# Nanobody variants against Streptomyces 4'-phosphopantetheinyl transferase

Target, 4'-phosphopantetheinyl transferase from Streptomyces: MFAPGRAASISHSAGIAVAVARGADGELPLGCDLELRPLPRAAALLVLRADEEPLLAVWSVTALFSAKESAWKALAVTDGGLRDLRASSCGDELRVGLRVDPARAVGVRVVHVGAAGVFSYVTGRDTVPG

Starting nanobody, numbered sequentially along the chain: QVQLQESGGGLVQAGGSLRLSCAASGRTDGIDKMAWFRQTPGKEREFVAAIRWSDSETLYADSVKGRLTISRGNAKNTVSLQMNVLKPDDTAVYYCAALLRREGRRTFYWGQGTQVTVSS

The two are predicted to dock like this:
């Protein structure tokens, strides 16, 4: 349960729950995602489109999946699927936006958890250094 | 909790056909996609085919186009893979996968696999 006046995003994986929160005076969208069970590389076709394939040189499928889940929450997307989002590298973060409205995008940071898991969270709306 | 049960695997001669089936049970609300993957010893798991639950849109790996067909099965929460003109290279363990969307997030579930062996 979160204190009054806080905005929060929650994620669960393998019996573990995590949350991110901020003061209600912030207007930046929230999103996070915990993935303790890695996806095989072959699942990339369910998450990415062809224009995102170069990302797999740097980012695992699990990281890209998690970043898109975090962005999905923060962008409040209600229909479609993860292939309707576009990810791109931005420094050591990802930028994830809507394909139908590219101005709607967020920055996402991905951290490693354990041997093969990830945790991702939104760092800001359209926040891209460089 | 979702369980996926594959069936229909077995031994078949080259040029033959098999039909695999996968049934999802448990908390099956929110199925987004169901899919088939396969894996041979010494190789990484390979995507075969997927079907989107809302509109039956399909996606196939290039290696199987025209020979393998994914469809929703007749039974509730079931997917089938019709496999025609089978080749020895199709020998693998075939895994059912399901992507469920619940409470704003997606989770992959995997079956235990069913062996398909294609003899020359």
């Amino acid at each position: 349960m979160f204190a009054p006046g806080r905005a929060a995003s929650i994620s669960h994986s393998a019996g573990i729950a995590v949350a991110v929160a901020r003061g209600a005076d912030g207007e930046l969208p929230l999103g996070c995602d915990l993935e303790l069970r890695p996806l095989p590389r072959a699942a990339a076709l369910l998450v990415l489109r062809a224009d995102e394939e170069p990302l797999l040189a740097v980012w695992s499928v699990t990281a890209l999946f998690s970043a898109k889940e975090s962005a999905w929450k923060a962008l409040a997307v209600t229909d479609g699927g993860l292939r309707d989002l576009r990810a791109s590298s931005c420094g050591d973060e990802l930028r994830v936006g809507l394909r139908v409205d590219p101005a709607r995008a967020v920055g996402v940071r991905v951290v490693h958890v354990g041997a093969a898991g990830v945790f991702s969270y939104v760092t800001g709306r359209d926040t891209v250094p460089g | 909790q979702v369980q996926l049960q594959e069936s229909g695997g077995g031994l078949v001669q080259a040029g033959g056909s098999l039909r695999l089936s996968c049934a999802a049970s448990g908390r099956t609300d929110g199925i987004d996609k169901m899919a088939w993957f396969r894996q041979t010893p010494g190789k990484e798991r390979e995507f075969v085919a997927a079907i989107r639950w809302s509109d039956s849109e399909t996606l196939y790996a290039d290696s199987v186009k025209g020979r393998l067909t994914i469809s929703r099965g007749n039974a509730k929460n079931t997917v089938s893979l019709q496999m025609n003109v089978l080749k020895p290279d199709d020998t693998a363990v075939y895994y059912c996968a399901a992507l469920l969307r619940r409470e704003g997030r997606r989770t992959f579930y995997w079956g235990q696999g069913t062996q398909v062996t294609v003899s020359s």

All structures and binding effects here come from computation, not measurement.

## Variant 1

With tryptophan in place of Leu99 and proline in place of Arg101, both in CDR3, the binder is predicted to bind far less tightly than the starting design. Originally, Leu99 only grazes target Phe65, and Arg101 brushes target Trp72, Thr78 and Gly80. The variant cannot be placed reliably on the target, so its contacts are unknown. A bulky indole or a backbone-constraining proline could distort the loop. The starting design is retained.

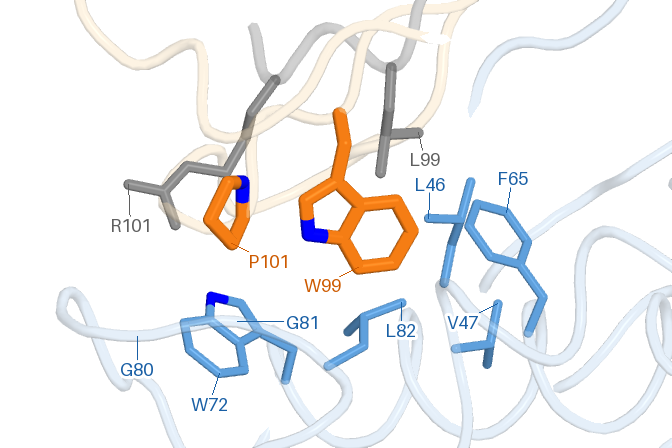
Tryptophan in place of Leu99 and proline in place of Arg101, with old side chains gray, new ones orange, and target residues including Phe65, Trp72 and Gly80 blue. Dashes in these pictures mark polar contacts in a single prediction; some don't hold up in repeat predictions, and the text doesn't count them.

## Variant 2

After CDR2 receives asparagine in place of Arg52 and tyrosine in place of Leu59, the binder shows a predicted gain in affinity over the starting design. Leu59 rests against target Leu45, whereas the larger Tyr59 reaches target Leu46 and Arg83. Binder Lys33 also gains contact with target Leu46, including a hydrogen bond to its backbone.

Position 52 has no stable contact in either form, so the tyrosine is the more visible explanation, although removing a positive charge may also help. Both substitutions carry forward.

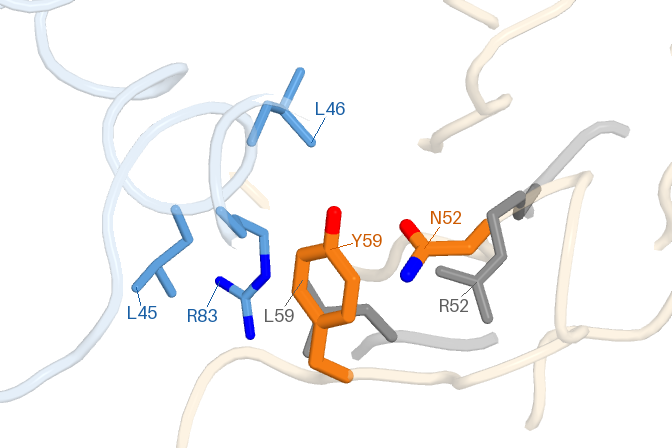
Tyrosine in place of Leu59 and asparagine in place of Arg52, with target Leu45, Leu46 and Arg83.

## Variant 3

Introducing threonine in place of Lys33 in CDR1 and lysine in place of Arg105 in CDR3 increases computed affinity over the best design so far. Thr33 stays against target Leu46 but gives up the backbone hydrogen bond. It also removes a positive charge near target Arg83, which plausibly relieves repulsion.

Lys105 keeps the contact with target His12 and the salt bridge to Glu35, adds one to target Asp33, and hydrogen-bonds to the target backbone at Leu34 instead of His12. Either substitution could account for the gain, and both are kept.

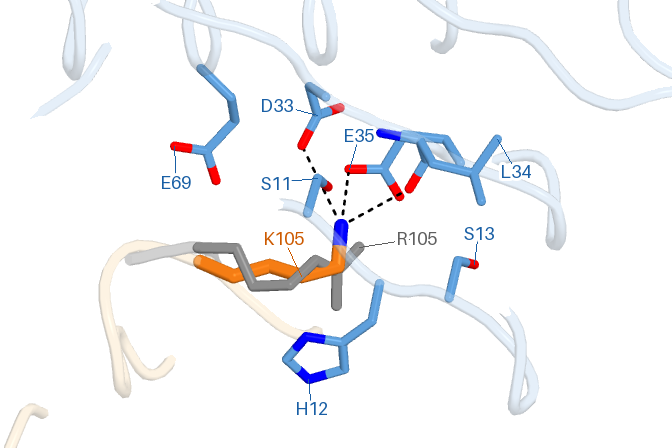
Lysine in place of Arg105, with target His12, Asp33, Leu34 and Glu35.

## Variant 4

Introduced into the best design so far, phenylalanine in place of Asp29, serine in place of Gly30 and aspartate in place of Glu57 produce a gain in modelled binding. CDR1 positions 29 and 30 make no lasting target contact before or after. In CDR2, Glu57 forms salt bridges with target Arg49 and Arg83, while the shorter Asp57 merely skims Arg49.

These local contacts do not explain the gain, which may be indirect. Binder Asp32 now meets target Gly81 and hydrogen-bonds to the Leu82 backbone, and binder Asn52 hydrogen-bonds to target Arg83, although binder Phe37, Phe47 and Lys105 lose some packing. All three substitutions carry forward.

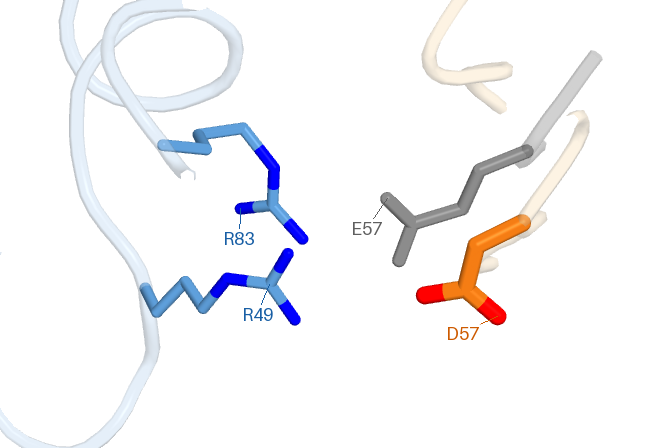
Aspartate in place of Glu57, with target Arg49 and Arg83.

## Variant 5

In this binder, methionine in place of Thr33, valine in place of Ala98 and tryptophan in place of Arg106 reduce predicted binding. Met33 still touches target Leu46, while Val98 in CDR3 loses a faint contact with it. Also in CDR3, Arg106 lies against target Phe65, Glu69, Trp72 and Leu82. Tryptophan covers that surface but cannot replace the salt bridge to Glu69.

Binder Arg101 pairs with that glutamate instead, while binder Asp32 and Asn52 lose their hydrogen bonds. Preserved packing apparently does not offset these polar changes, and the variant is dropped.

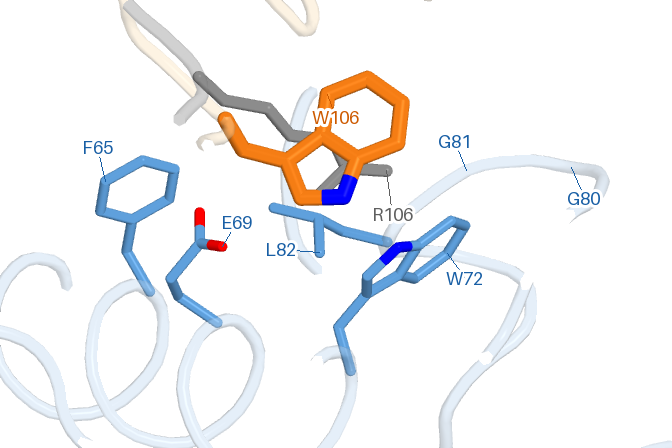
Tryptophan in place of Arg106, with target Phe65, Glu69, Trp72 and Leu82.

## Variant 6

With tyrosine in place of Ala35 in CDR1 and glutamate in place of Leu99 in CDR3, the binder is expected to bind far less tightly than the best design so far. Both original side chains sit against target Leu46, and the variant yields no dependable binding arrangement. Tyrosine may crowd this nonpolar site, and glutamate may bury an unpaired charge. Neither is kept.

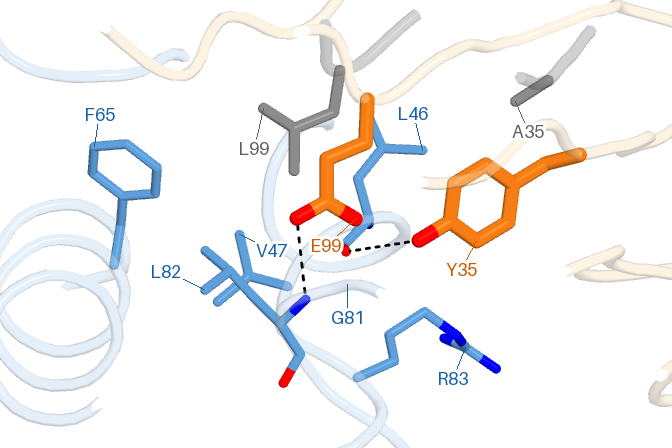
Glutamate in place of Leu99 and tyrosine in place of Ala35, with target Leu46, Val47 and Phe65.

## Variant 7

After CDR3 receives lysine in place of Arg106 and arginine in place of Phe108, the binder shows a large loss in computed affinity relative to the best design so far. Arg106 pairs with target Glu69, and Phe108 covers target Pro40, Ala43 and Leu46. The variant's placement is too uncertain to read contacts from. Lysine lacks arginine's broad, flat end, and a charge at 108 probably suits the nonpolar patch poorly. Both substitutions are discarded.

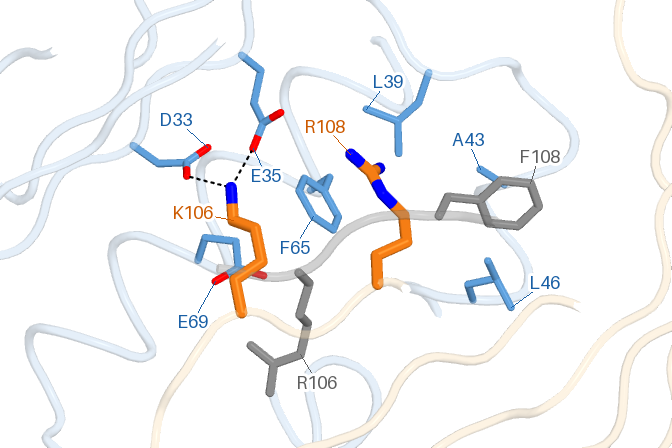
Lysine in place of Arg106 and arginine in place of Phe108, with target Ala43, Leu46, Phe65 and Glu69.

## Variant 8

Introducing glutamine in place of Asn52 and asparagine in place of Lys105 leaves the binder's predicted affinity about unchanged. The hydrogen bond from position 52 moves from target Arg83 to Asp84. Asn105 makes only glancing contacts, losing the salt bridges to target Asp33 and Glu35 and the bond to the Leu34 backbone. Either those interactions contribute little net energy, or Gln52 compensates. The best design so far stands.

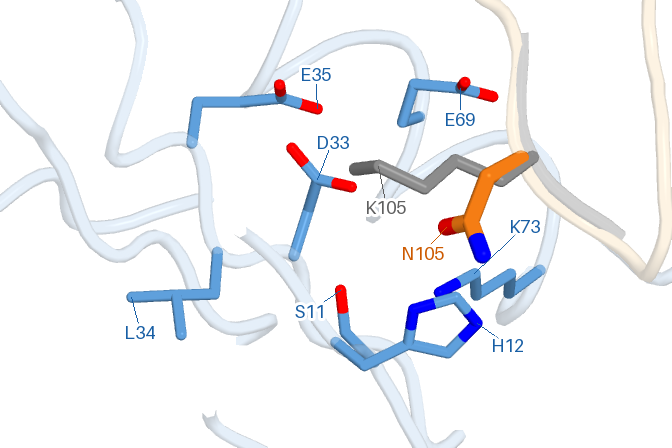
Asparagine in place of Lys105, with target His12, Asp33, Leu34 and Glu35.

## Variant 9

Introduced into the best design so far, tryptophan in place of Asp32 and leucine in place of Lys105 produce a large loss in modelled binding. Position 32 leaves target Gly81 and Leu82 for Trp72, and position 105 trades its salt bridges for contact with target His12 and Ser13. The binder shifts, and its Asn52 and Tyr59 lose their hydrogen bonds to target Arg83.

Since variant 8 tolerates a neutral residue at 105, lost charge alone seems an insufficient explanation. Neither substitution is retained.

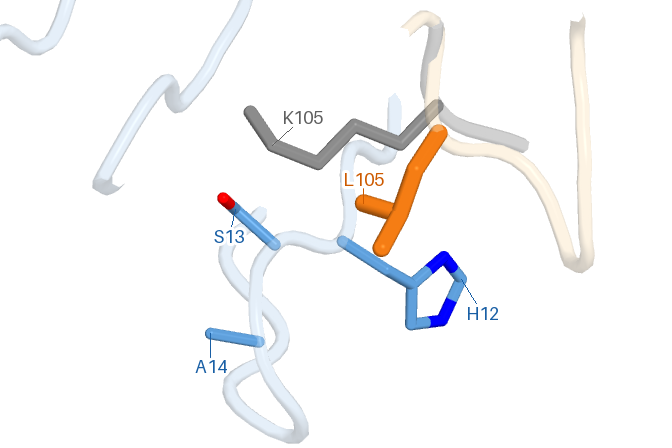
Leucine in place of Lys105, with the old binder overlaid on the new pose beside target His12, Ser13 and Ala14.

## Variant 10

In this binder, leucine in place of Gly104 and isoleucine in place of Phe108 reduce computed binding. CDR3 position 104 touches the target only lightly in either form. Ile108 still reaches target Leu46 but no longer covers Pro40 and Ala43. Binder Ala35 and Phe37 also lose target Leu46, and binder Trp110 loses target Ala42, suggesting that the phenyl ring supports the surrounding hydrophobic cluster. The variant is set aside.

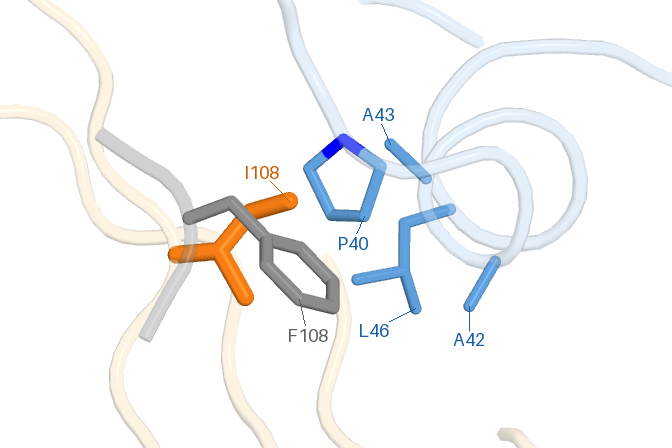
Isoleucine in place of Phe108, with target Pro40, Ala42, Ala43 and Leu46.

## Variant 11

With isoleucine in place of both Arg106 and Phe108, the binder is predicted to bind far less tightly than the best design so far. Ile106 loses target Trp72 along with the salt bridge and backbone hydrogen bond to Glu69, although binder Arg101 picks up that glutamate. Ile108 hardly reaches target Ala43 and Leu46. Variant 10 shares Ile108 and suffers less, which points to an added cost at position 106. Neither substitution carries forward.

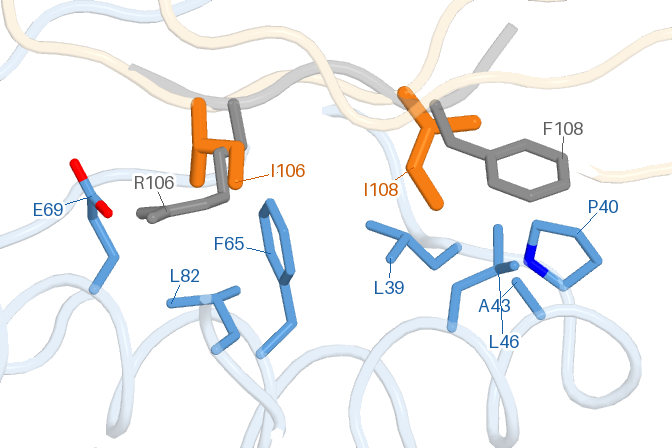
Isoleucine in place of Arg106 and Phe108, with target Ala43, Leu46, Phe65 and Glu69.

## Variant 12

After receiving isoleucine in place of Thr33 and lysine in place of Arg106, the binder shows a predicted loss in affinity. Ile33 preserves contact with target Leu46. Lys106 retains target Phe65 and Leu82 but loses Trp72 and Glu69, which again pairs with binder Arg101. Positive charge alone apparently cannot reproduce arginine's reach and hydrogen-bonding geometry, though Ile33 may share the cost. The best design so far is unchanged.

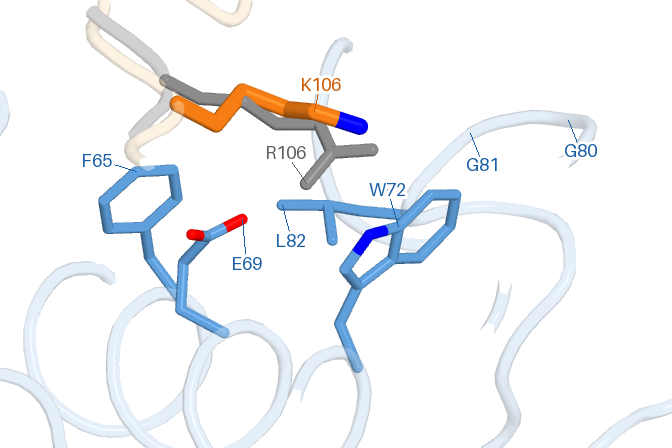
Lysine in place of Arg106, with target Phe65, Glu69, Trp72 and Leu82.

## Variant 13

Introducing serine in place of Thr33, leucine in place of Tyr59 and arginine in place of Phe108 sharply decreases the binder's computed affinity. Ser33 exchanges packing against target Leu46 for a hydrogen bond to its backbone. Leu59 loses the tyrosine's hydrogen bonds to target Arg83 and the Leu45 backbone. Arg108 keeps target Pro40 and Leu46 but loses Ala43, while binder Ala35 and Phe37 disengage from that leucine.

New hydrogen bonds from binder Asn52 and Ser54 to target Asp84 seem inadequate compensation, and the variant is dropped.

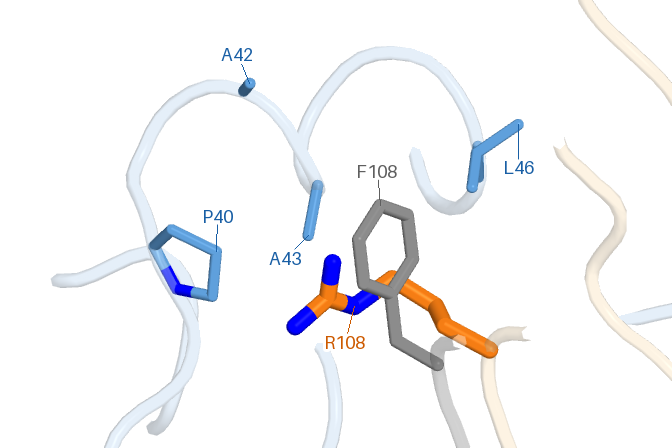
Arginine in place of Phe108, with target Pro40, Ala42, Ala43 and Leu46.

## Variant 14

Introduced into the best design so far, tyrosine in place of Leu99 and phenylalanine in place of Arg106 produce a large loss in predicted binding. No trustworthy complex emerges. Tyrosine may be too bulky where Leu99 meets target Leu46, and phenylalanine cannot form Arg106's salt bridge to target Glu69. Neither is kept.

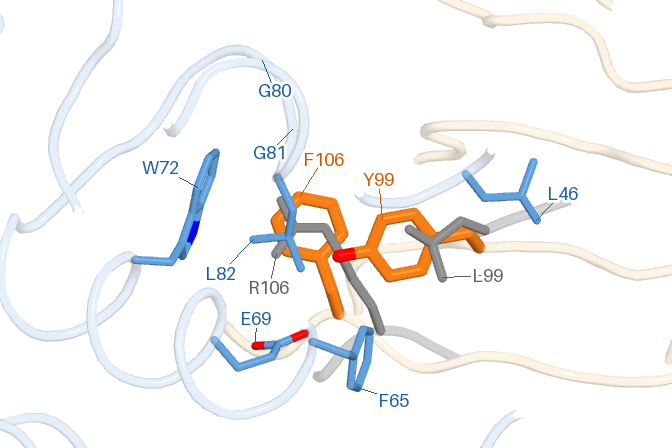
Phenylalanine in place of Arg106 and tyrosine in place of Leu99, with target Leu46, Phe65, Glu69 and Trp72.

## Variant 15

In this binder, asparagine in place of Asp32 and lysine in place of Arg101 reduce modelled binding. Asn32 only brushes target Gly80 and Gly81 and loses the hydrogen bond to the Leu82 backbone. Lys101 makes scant contact with target Trp72, where the arginine rests. Although both substitutions are conservative, a carboxylate may accept the hydrogen bond better, and a flat guanidinium may better suit the indole. Both are discarded.

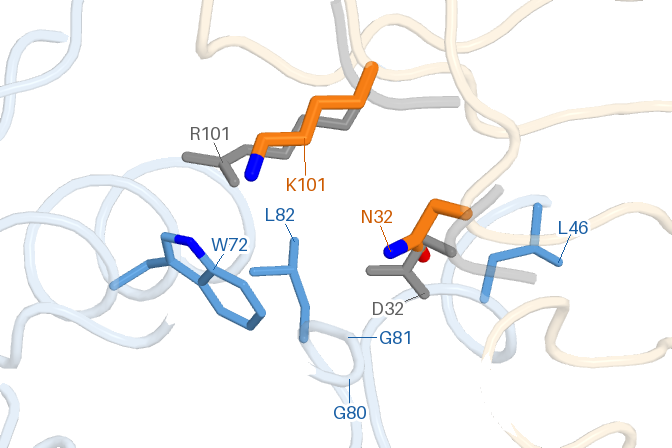
Asparagine in place of Asp32 and lysine in place of Arg101, with target Trp72, Gly80, Gly81 and Leu82.

## Variant 16

With phenylalanine in place of Asn52 and valine in place of Phe108, the binder is expected to bind less tightly than the best design so far. Phe52 leans on target Asp84, and binder positions 52 and 59 lose their hydrogen bonds to target Arg83. Val108 contacts target Leu39 and Leu46 but gives up Pro40 and Ala43, while binder Ala35 and Phe37 again lose target Leu46. Polar and nonpolar losses may both contribute, and the variant is set aside.

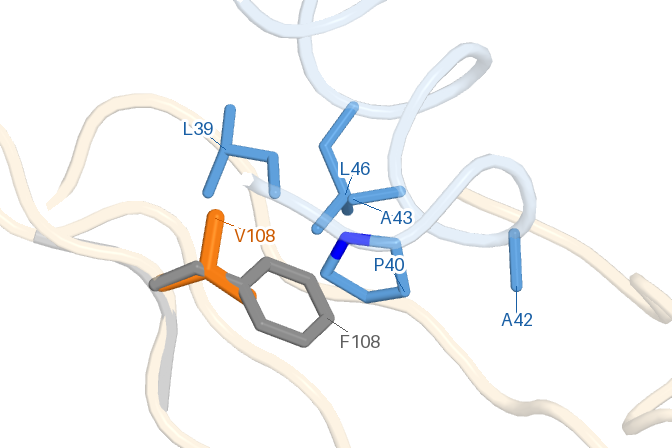
Valine in place of Phe108, with target Leu39, Pro40, Ala43 and Leu46.

## Variant 17

After receiving tryptophan in place of Thr33 and valine in place of Asp57, the binder shows a loss in computed affinity. Trp33 still meets target Leu46, and Val57 loses a marginal contact with target Arg49. Nearby, binder Asp32 releases target Gly81 and Leu82, and binder Ala35 releases target Leu46. The large indole may displace its neighbors, outweighing packing gained elsewhere. Neither substitution is retained.

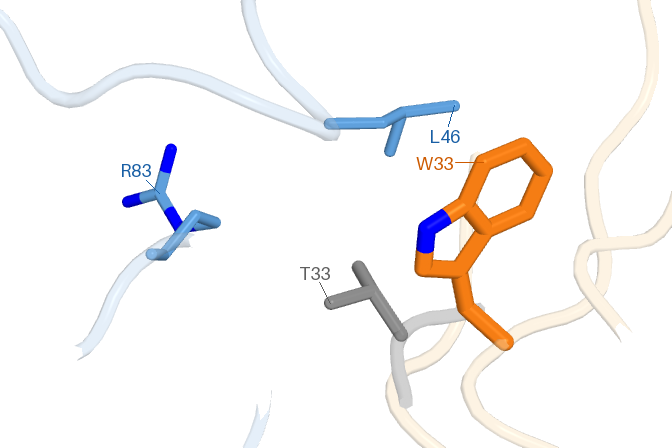
Tryptophan in place of Thr33, with target Leu46 and Arg83.

## Final design and target preferences

The overall best is variant 4, which has a confidently modelled interface and is predicted to bind far better than the starting nanobody. Its substituted residues are Phe29, Ser30, Thr33, Asn52, Asp57, Tyr59 and Lys105.

Final sequence: QVQLQESGGGLVQAGGSLRLSCAASGRTFSIDTMAWFRQTPGKEREFVAAINWSDSDTYYADSVKGRLTISRGNAKNTVSLQMNVLKPDDTAVYYCAALLRREGKRTFYWGQGTQVTVSS

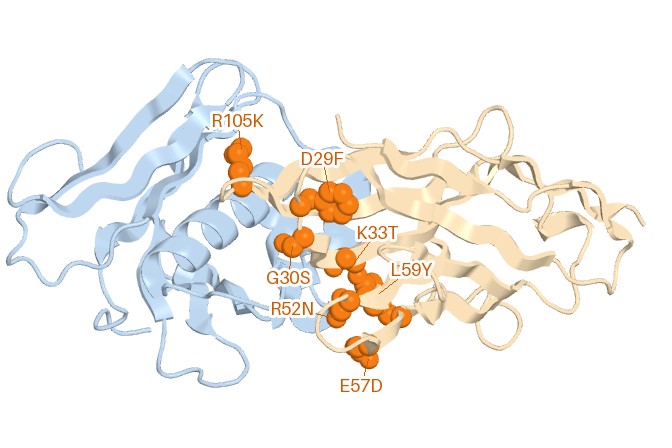
The whole final complex, with the target pale blue, the binder pale orange and side chains that differ from the start as orange spheres.

Because every variant combines substitutions, preferences at single positions are inferences. The predictions favor a closely fitted, largely nonpolar surface over the target helix bearing Ala42, Ala43, Leu45 and Leu46. The binder supplies small Thr33 and Ala35, aliphatic Leu99, aromatic Phe108, and framework Phe37, Phe47 and Trp110.

They also favor arginine at binder position 106, where it both pairs with target Glu69 and lies against Phe65, Trp72 and Leu82. Around this core, binder Asp32 bonds to the target Leu82 backbone, binder Asn52 and Tyr59 bond to target Arg83, and binder Arg101 meets target Trp72. Lysine at binder position 105 suits target Asp33 and Glu35, although asparagine is tolerated there alongside binder Gln52.

In the binder, the predictions argue against positive charge or extra bulk at 33, large or charged side chains replacing Ala35 and Leu99, and smaller or charged replacements for Phe108. They also discourage exchanging Arg106 for a residue that offers only its charge or only its packing.